The target was the putative Se/S carrier protein-like domain-containing protein from Bacillota.

Target sequence: MLHYLLMCRSLTYAQRASRALERIGITAIITKAPKSATGQGCSYCVKVSEKNLTRSIATLNTAGLGPTRIFLVLDDGSVQEVS

Starting antibody Fv, numbered sequentially along each chain: VH: QVQLQQSGPGLVKPSGTLSLTCAVSGASIGSDYYSSWVRQSPGRGLEWIGGIFSDGQTYYSPSLKSRVTMSVDQPKNQFSLHLTSVTAADTAVYYCARFNFVSAYWGQGTLVTVSS VL: DIQLTQSPSSLSVSVGDRVTITCRASQAINKFLAWYQQKPGKAPKLLLYAASNLQSGVPSRFSGSGSGTDFTLTISSLQPEDFATYYCQHGYGIYFFGGGTKVEIK

The predicted pose of the binder on its target:
Amino acid sequence: MLHYLLMCRSLTYAQRASRALERIGITAIITKAPKSATGQGCSYCVKVSEKNLTRSIATLNTAGLGPTRIFLVLDDGSVQEVS
Amino acid sequence: QVQLQQSGPGLVKPSGTLSLTCAVSGASIGSDYYSSWVRQSPGRGLEWIGGIFSDGQTYYSPSLKSRVTMSVDQPKNQFSLHLTSVTAADTAVYYCARFNFVSAYWGQGTLVTVSS
Amino acid sequence: DIQLTQSPSSLSVSVGDRVTITCRASQAINKFLAWYQQKPGKAPKLLLYAASNLQSGVPSRFSGSGSGTDFTLTISSLQPEDFATYYCQHGYGIYFFGGGTKVEIK
């Protein structure tokens, strides 16, 4: 199942982003950033389903919580940056 | 193949309501796309009017917000634009468009003239 | 509100020229910027998304760069079919377009 990871500046930003998306009915799971993407081991992402990417970006950008990087996770688990 | 087909009248009287509909084929209106209307006055640039998600969440251009309404008809796989109290300044080519992060699809455009 | 300022508003160029068009956002928008090409009588066509990612089917002579507030579209060697108006666009929950850049062939 395809999904996206929305990279956040910190765990605090990821928590705020997750709450903002949940308020509008979007499931937004906090997870660690992919190793291939991080220069540090503490980066966090919000996971959203494929169908919710566009709405999630619009919602977060409007709230000042827009992601720094965006990754597509394919069915085989491989990760590609799309930002 | 995703295709957007516009319909609606090309002539509207001043103070009347401009109404356009965009029919989507090759994809569900409920997919992850921002269904939007954009217009272009003769010899001018593109102007975003507003957008709507399939759950009814809308965003409108601040300059048009008081006069614009958009809606989605999921059973018909269509979305619509209504712009009230039109004047000659609203004469433009109107496009429906659907955007996501990585792609854009556009309708054919409808010239709408506001004239008596 | 985020405003996008394109420059130049127009330019006259020859086939084979390198063309550079700029778009400046009034506030930082990360890489949430797209570029469109519009030919007379047609709807706009998406060229690049997220500042630098080339859309499928778009020739490799088109490229984009930038992050934050300053963005550039480059055509490395202009072709006759590249006569068009180019627009930048950002998505920040409310979508705005730049004023456009008309590229005319000498």

All structures and effects described here came from computational prediction, and none was measured.

## Candidate 1: heavy V102F

For heavy V102F, binding was predicted to be far stronger than for the starting design. Heavy Val102, in CDR-H3, had made no consistent contact, whereas the phenylalanine packed against target Tyr4, Leu53 and Val82. The larger ring probably reached a hydrophobic patch that valine was too short to cover. This candidate became the baseline.

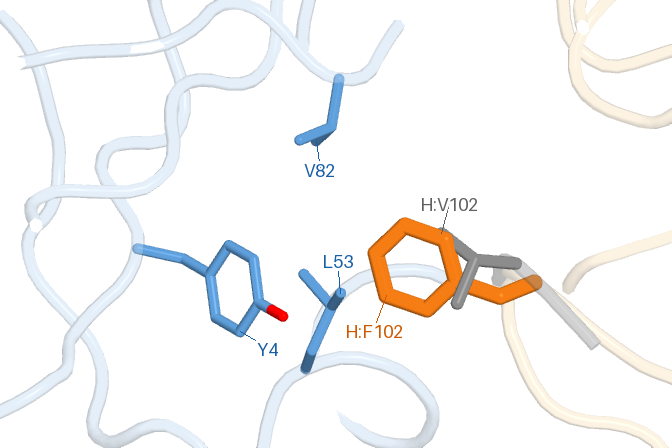
Heavy V102F with the old side chain in gray, the new one in orange, and target Tyr4, Leu53 and Val82 in blue. Only one of the repeated predictions is pictured each time, with dashes for its possible hydrogen bonds; some don't hold up in repeat predictions, and the text doesn't count them.

## Candidate 2: heavy D32L + light Y92L

With heavy D32L + light Y92L, the modelled interaction stayed at about the baseline's level, and neither mutation was kept. Heavy Leu32 lost the aspartate's hydrogen bonds to the backbone of target Leu53, Thr54 and Arg55, but lay against Glu50 and Lys51 and retained its own backbone bond to Thr54. Light Leu92, like the tyrosine, contacted target Ile57 and Asn61. The two mutations may have offset each other.

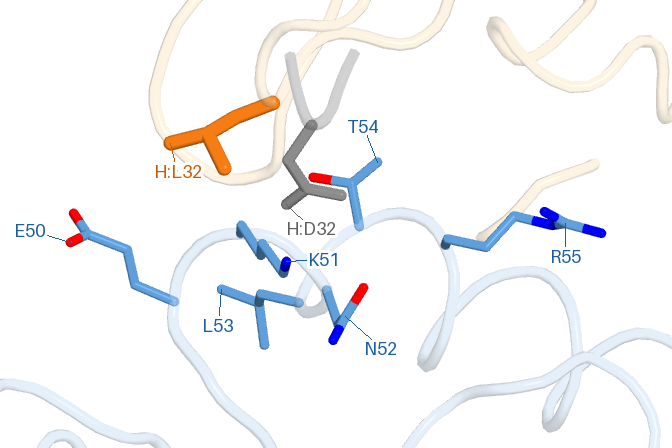
Heavy D32L beside the target stretch from Glu50 to Arg55.

## Candidate 3: light F32D

Light F32D performed on par with the baseline in the prediction and was not adopted. The ring's packing against target Ile57, Pro67 and Ile70 gave way to a hydrogen bond with Asn61, while light Tyr92 picked up target Ala58. The new contacts plausibly made up for the lost nonpolar surface.

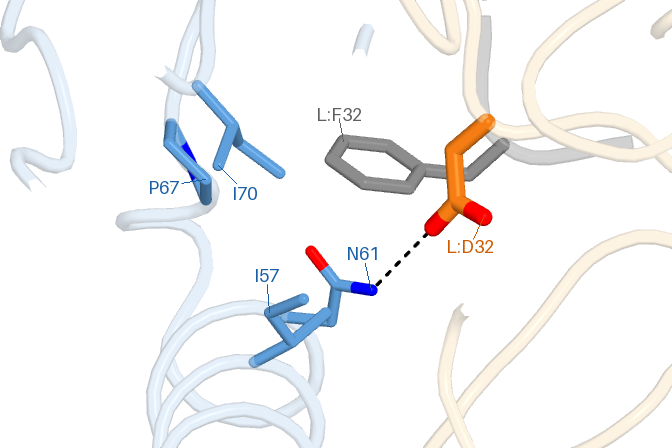
Light F32D with target Ile57, Asn61, Pro67 and Ile70.

## Candidate 4: heavy F101T

Heavy F101T was expected to bind more weakly than the baseline and was dropped. Heavy Phe101 had spanned target Leu53, Ile57, Ile70, Val82 and Ser83. Threonine retained only the backbone hydrogen bond to target Thr54, suggesting that this largely hydrophobic surface needed a bigger side chain.

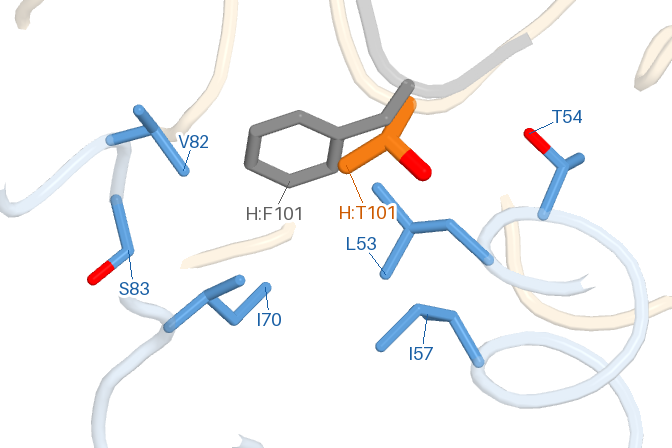
Heavy F101T with target Leu53, Thr54, Ile57, Ile70, Val82 and Ser83.

## Candidate 5: heavy F53D

Once heavy F53D was made, the predicted interaction was severely undermined, so the baseline stood. Heavy Phe53 had rested on target Thr54, Arg55 and Ala58, and the variant could not be placed reliably. Although aspartate can pair with arginine, it apparently could not replace a ring lying against this helix.

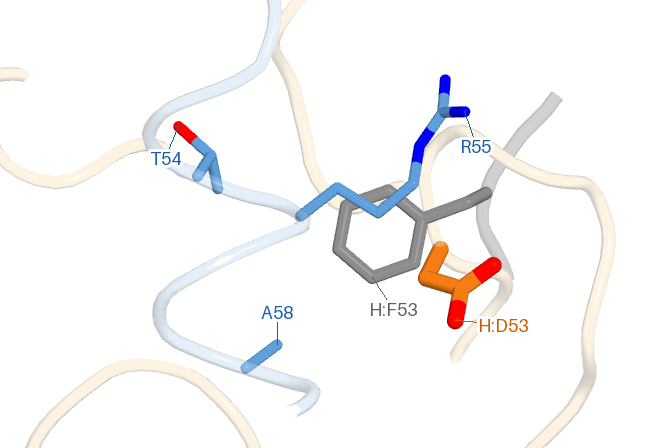
Heavy F53D laid onto the earlier design's pose, with target Thr54, Arg55 and Ala58.

## Candidate 6: heavy D55T

Heavy D55T outperformed the baseline in the model and was carried forward. Heavy Asp55 had formed a salt bridge with target Arg55. Threonine gave that up but stayed in contact, and heavy Gln57 now packed against the arginine and hydrogen-bonded to it. Exposed salt bridges often contribute little because both charges must shed water, so the neutral arrangement may have been the better trade.

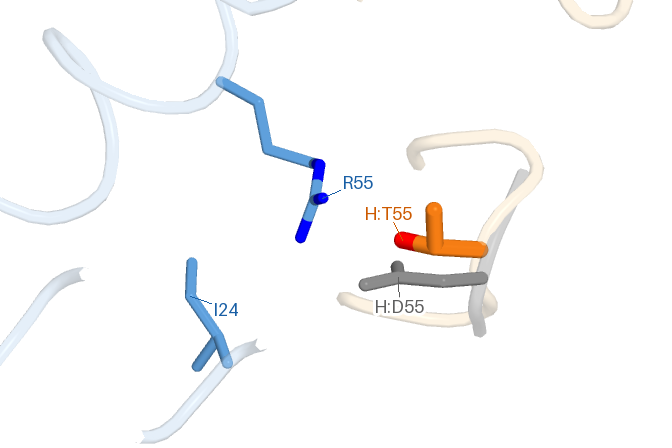
Heavy D55T with target Ile24 and Arg55.

## Candidate 7: light Y92L + G93N

For light Y92L + G93N, predicted binding was stronger, and the pair joined the baseline. Light Tyr92 had covered target Ile57 and Ala58, while leucine covered Ile57 and Asn61. Light Gly93 had only grazed the helix, but asparagine packed against target Ala58 and hydrogen-bonded to Asn61 and Thr62, natural partners for an amide.

Elsewhere, heavy Tyr59, light Asn30 and light Lys31 gained contacts, while others disappeared, including the bond from heavy Gln57 to target Arg55. This comparison alone could not divide the credit between the mutations.

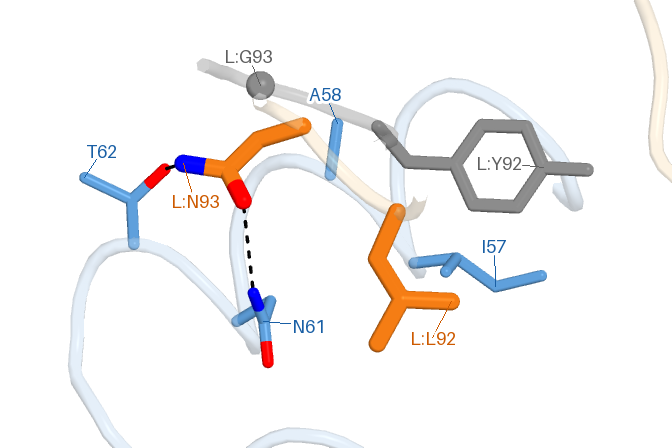
Light Y92L + G93N with target Ile57, Ala58, Asn61 and Thr62.

## Candidate 8: heavy F99R + light Y49T

Heavy F99R + light Y49T weakened the computed interaction and was discarded. Heavy position 99 only brushed target Thr54 with either side chain, and light framework position 49 lost a marginal contact with target Val82. The recently gained contacts of heavy Tyr59, light Asn30 and light Lys31 vanished, though others formed. The direct contacts explained little, and either aromatic may instead have supported the binding loops.

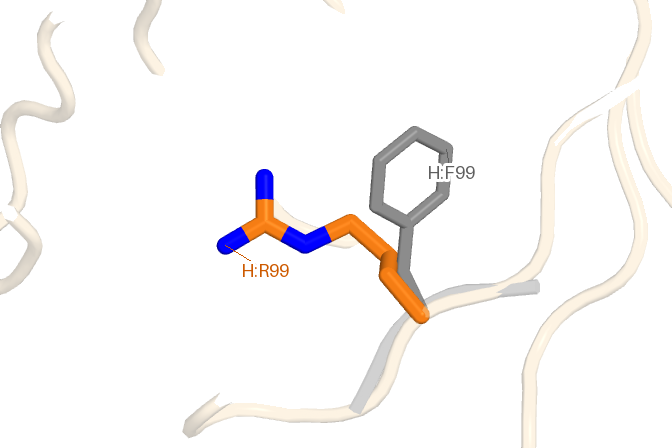
Heavy F99R, with no target residue near enough to draw.

## Candidate 9: heavy D32S

Heavy D32S fared far worse than the baseline in the prediction and was rejected. Heavy Asp32 had hydrogen-bonded to the backbone of target Leu53, Thr54 and Arg55, and with serine no dependable pose emerged. Since leucine had been tolerated in candidate 2, albeit with a second mutation, serine perhaps supplied neither the carboxylate's bonding nor leucine's packing.

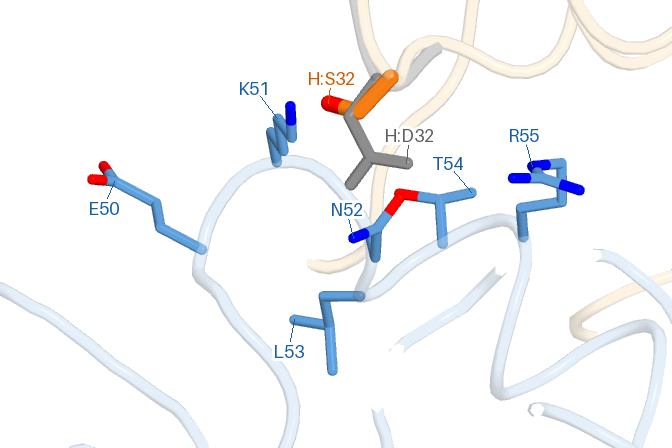
Heavy D32S superimposed on the earlier design's pose, with target Glu50 through Arg55.

## Candidate 10: light N30S + A50L

Light N30S + A50L was expected to bind less well than the baseline and was not kept. Light Asn30 had sat against target Thr68, and light Ala50 against target Ser83, but both replacements made only glancing contact. Heavy Asp32 also lost part of its network. Either the shorter serine or the bulkier leucine could have shifted the fit.

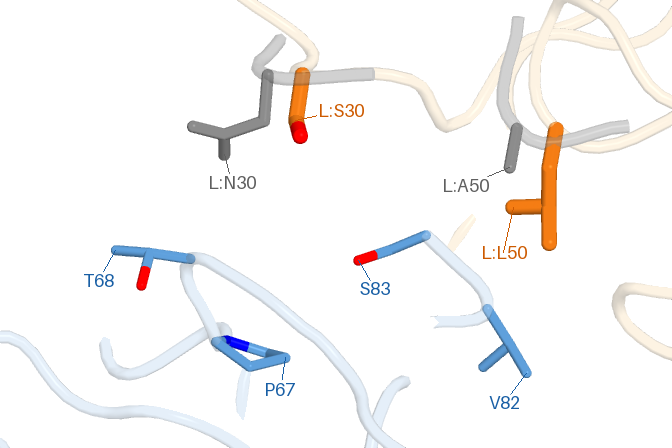
Light N30S + A50L with target Pro67, Thr68, Val82 and Ser83.

## Candidate 11: heavy T55S + N100R

With heavy T55S + N100R, the modelled interaction deteriorated sharply, and the baseline was retained. Heavy Thr55 had packed against target Arg55, and heavy Asn100 had skimmed target Thr54. Neither replacement held a contact, and the antibody adopted a different pose. Losing threonine's methyl group or accommodating a long, charged arginine might have been responsible.

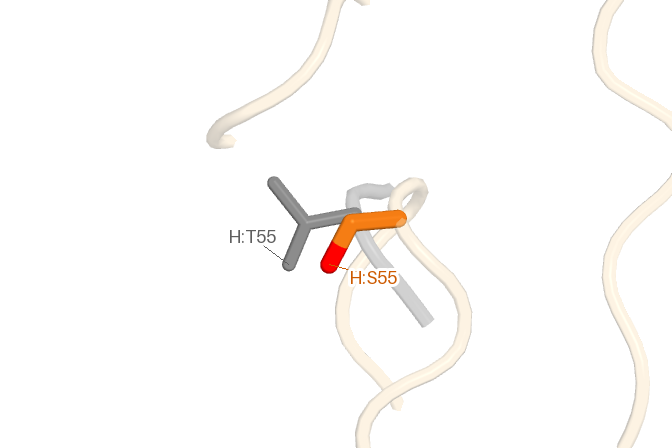
Heavy T55S with the old binder laid onto the new pose and no target residue close enough to draw.

## Candidate 12: heavy F53W

Heavy F53W performed far below the baseline in the model and was dropped. Tryptophan still met target Thr54 and Arg55 but lost Ala58, and heavy Thr55 and Gln57 no longer packed against that arginine. Together with F53D, this suggested that the site needed phenylalanine's particular size and shape as well as its hydrophobicity.

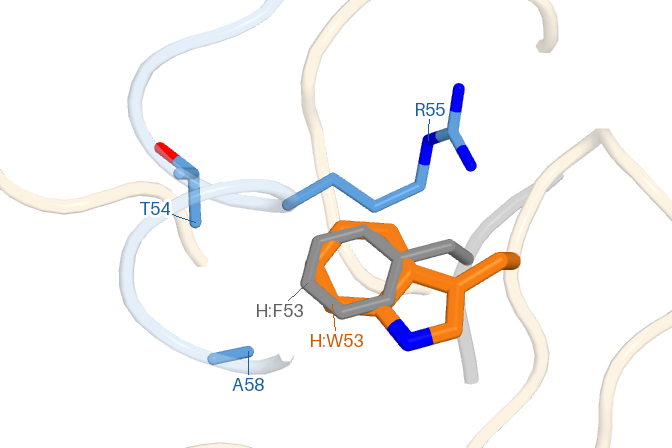
Heavy F53W with target Thr54, Arg55 and Ala58.

## Candidate 13: light F32M

For light F32M, predicted binding was weaker than the baseline's, so phenylalanine stayed. Methionine kept target Pro67 and Ile70 but lost Thr68 and Ser83, and light Leu92 and Asn93 lost contacts with target Asn61. Aspartate had been tolerated here on an earlier baseline while bonding to that asparagine, so engagement of target Asn61 may have mattered more than hydrophobicity alone.

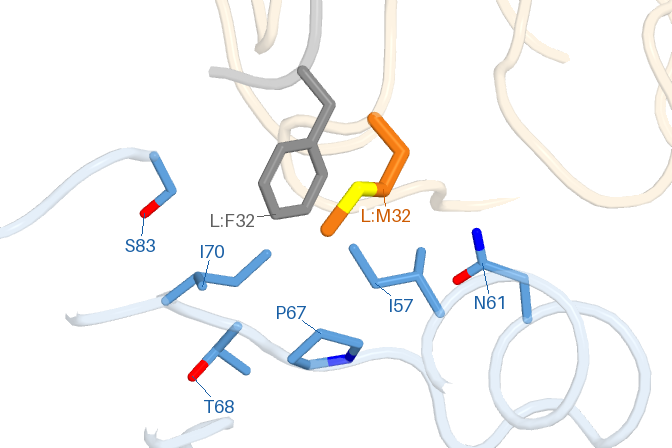
Light F32M with target Ile57, Asn61, Pro67, Thr68, Ile70 and Ser83.

## Candidate 14: light L92Y

The reversion light L92Y undermined the computed interaction and was not adopted. Leucine had fitted against target Ile57 and Asn61, whereas tyrosine scarcely reached Ala58 and Asn61. Light Asn30, Lys31 and Phe32 also lost contacts. This isolated a benefit of leucine, at least alongside light Asn93, possibly because its smaller size let the light chain sit closer.

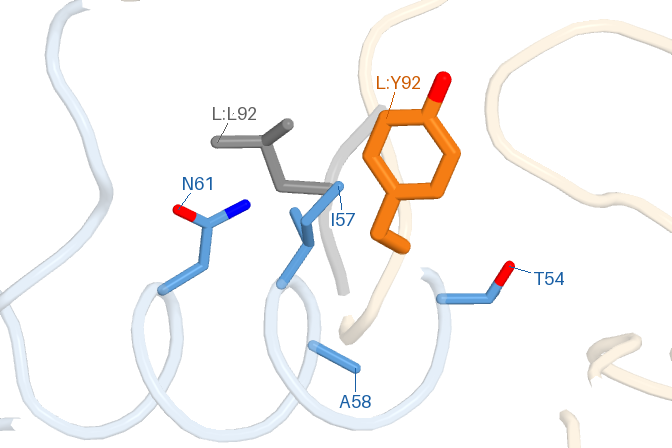
Light L92Y with target Thr54, Ile57, Ala58 and Asn61.

## Candidate 15: heavy F101T

On the updated baseline, heavy F101T performed far worse in the prediction and was again rejected. Threonine packed against target Leu53 and Ile57 and hydrogen-bonded to Thr54, but gave up the ring's contacts with Ile70, Val82 and Ser83. Heavy Tyr59, light Asn30 and light Lys31 lost contacts too. Extra bonds to the helix apparently could not replace phenylalanine's reach.

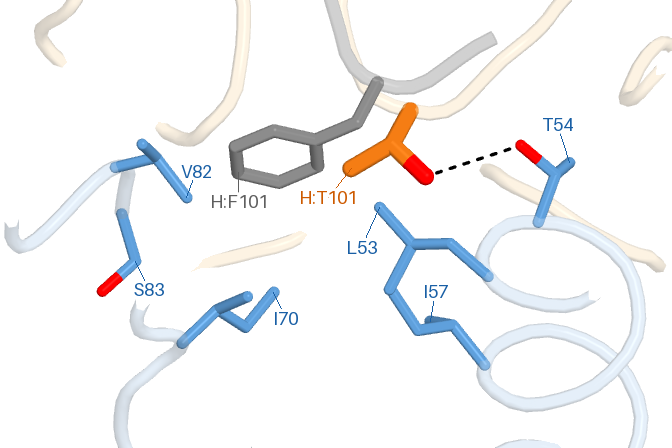
Heavy F101T among target Leu53, Thr54, Ile57, Ile70, Val82 and Ser83.

## Candidate 16: heavy Q57Y

Heavy Q57Y was expected to bind far more weakly than the baseline and was discarded. Heavy Gln57 had lain against target Arg55 and hydrogen-bonded to Thr59. A rigid ring may not have fitted where the flexible amide did, but the variant's pose was too uncertain to show the cause.

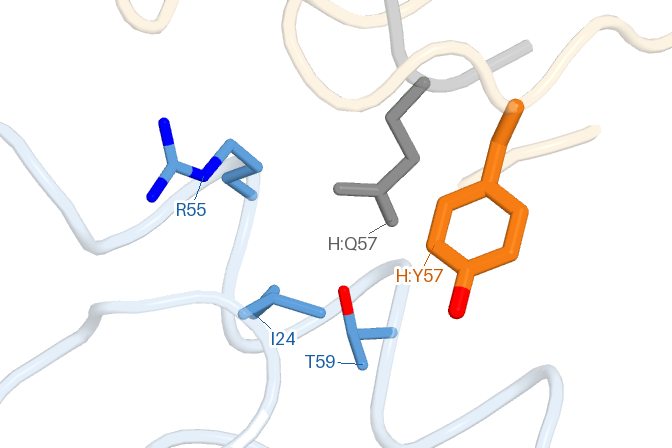
Heavy Q57Y with target Ile24, Arg55 and Thr59.

## Candidate 17: heavy F101N + light N93Q

Once heavy F101N + light N93Q was introduced, the predicted interaction was greatly weakened, and neither mutation was kept. Heavy Asn101 lost the packing against target Ile70, Val82 and Ser83. Light Gln93, despite retaining an amide, lost the hydrogen bonds to target Asn61 and Thr62. Heavy Phe102 also slipped off target Tyr4. Both mutations plausibly contributed.

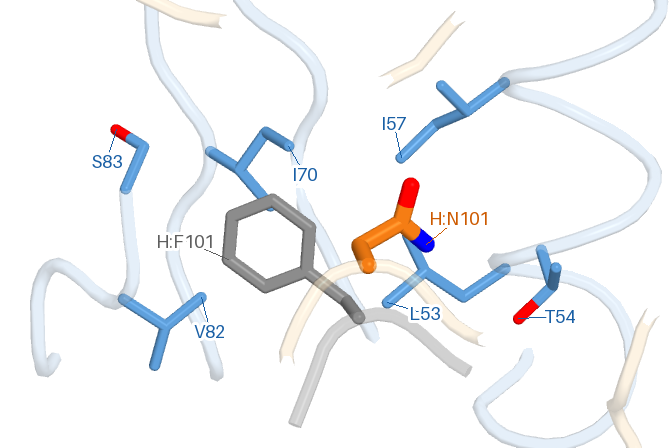
Heavy F101N with target Leu53, Thr54, Ile57, Ile70, Val82 and Ser83.

## Candidate 18: heavy T55L + F101S

Heavy T55L + F101S did far worse than the baseline in the model and was dropped. Heavy Leu55 hardly met target Arg55, and heavy Ser101 only grazed the helix, leaving the ring's former contacts unfilled. Light Asn53 also lost its bond to the backbone of target Val82. The result matched the other small, polar replacements of heavy Phe101, although T55L's share was unknown.

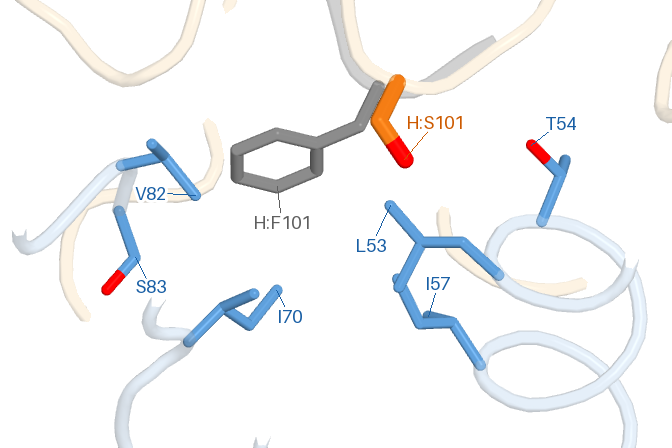
Heavy F101S with target Leu53, Thr54, Ile57, Ile70, Val82 and Ser83.

## The final design and what the predictions favored

The best design was candidate 7, carrying heavy V102F + D55T and light Y92L + G93N. It was predicted to bind far better than the start, with a confidently modelled interface.

Final sequence: VH: QVQLQQSGPGLVKPSGTLSLTCAVSGASIGSDYYSSWVRQSPGRGLEWIGGIFSTGQTYYSPSLKSRVTMSVDQPKNQFSLHLTSVTAADTAVYYCARFNFFSAYWGQGTLVTVSS VL: DIQLTQSPSSLSVSVGDRVTITCRASQAINKFLAWYQQKPGKAPKLLLYAASNLQSGVPSRFSGSGSGTDFTLTISSLQPEDFATYYCQHGLNIYFFGGGTKVEIK

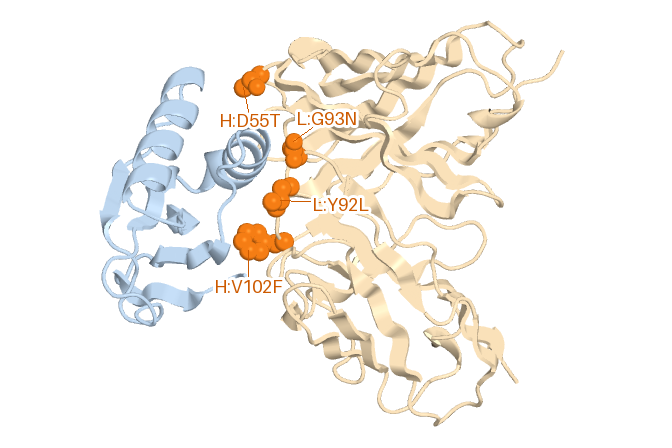
The final complex, with the target in pale blue, the binder in pale orange and side chains changed from the start as orange spheres.

The predictions favored large hydrophobic side chains in CDR-H3, with heavy Phe101 on target Ile70, Val82 and Ser83, and heavy Phe102 on target Tyr4, Leu53 and Val82. Along the target's helix, they favored heavy Phe53 and light Leu92 for packing, surrounded by well-placed polar groups: heavy Asp32 at the backbone, neutral heavy Thr55 and Gln57 at target Arg55, and light Asn93 at target Asn61 and Thr62. Light Phe32 covered the region around target Pro67 and Ile70, although aspartate was tolerated at that position on an earlier baseline.

The clearest things to avoid were small, polar residues at heavy 101, aspartate or tryptophan at heavy 53, serine at heavy 32 and tyrosine at heavy 57. Methionine at light 32 and tyrosine at light 92 carried smaller predicted costs. Overall, the predictions favored covering the target's hydrophobic patch while matching side-chain size closely along the helix.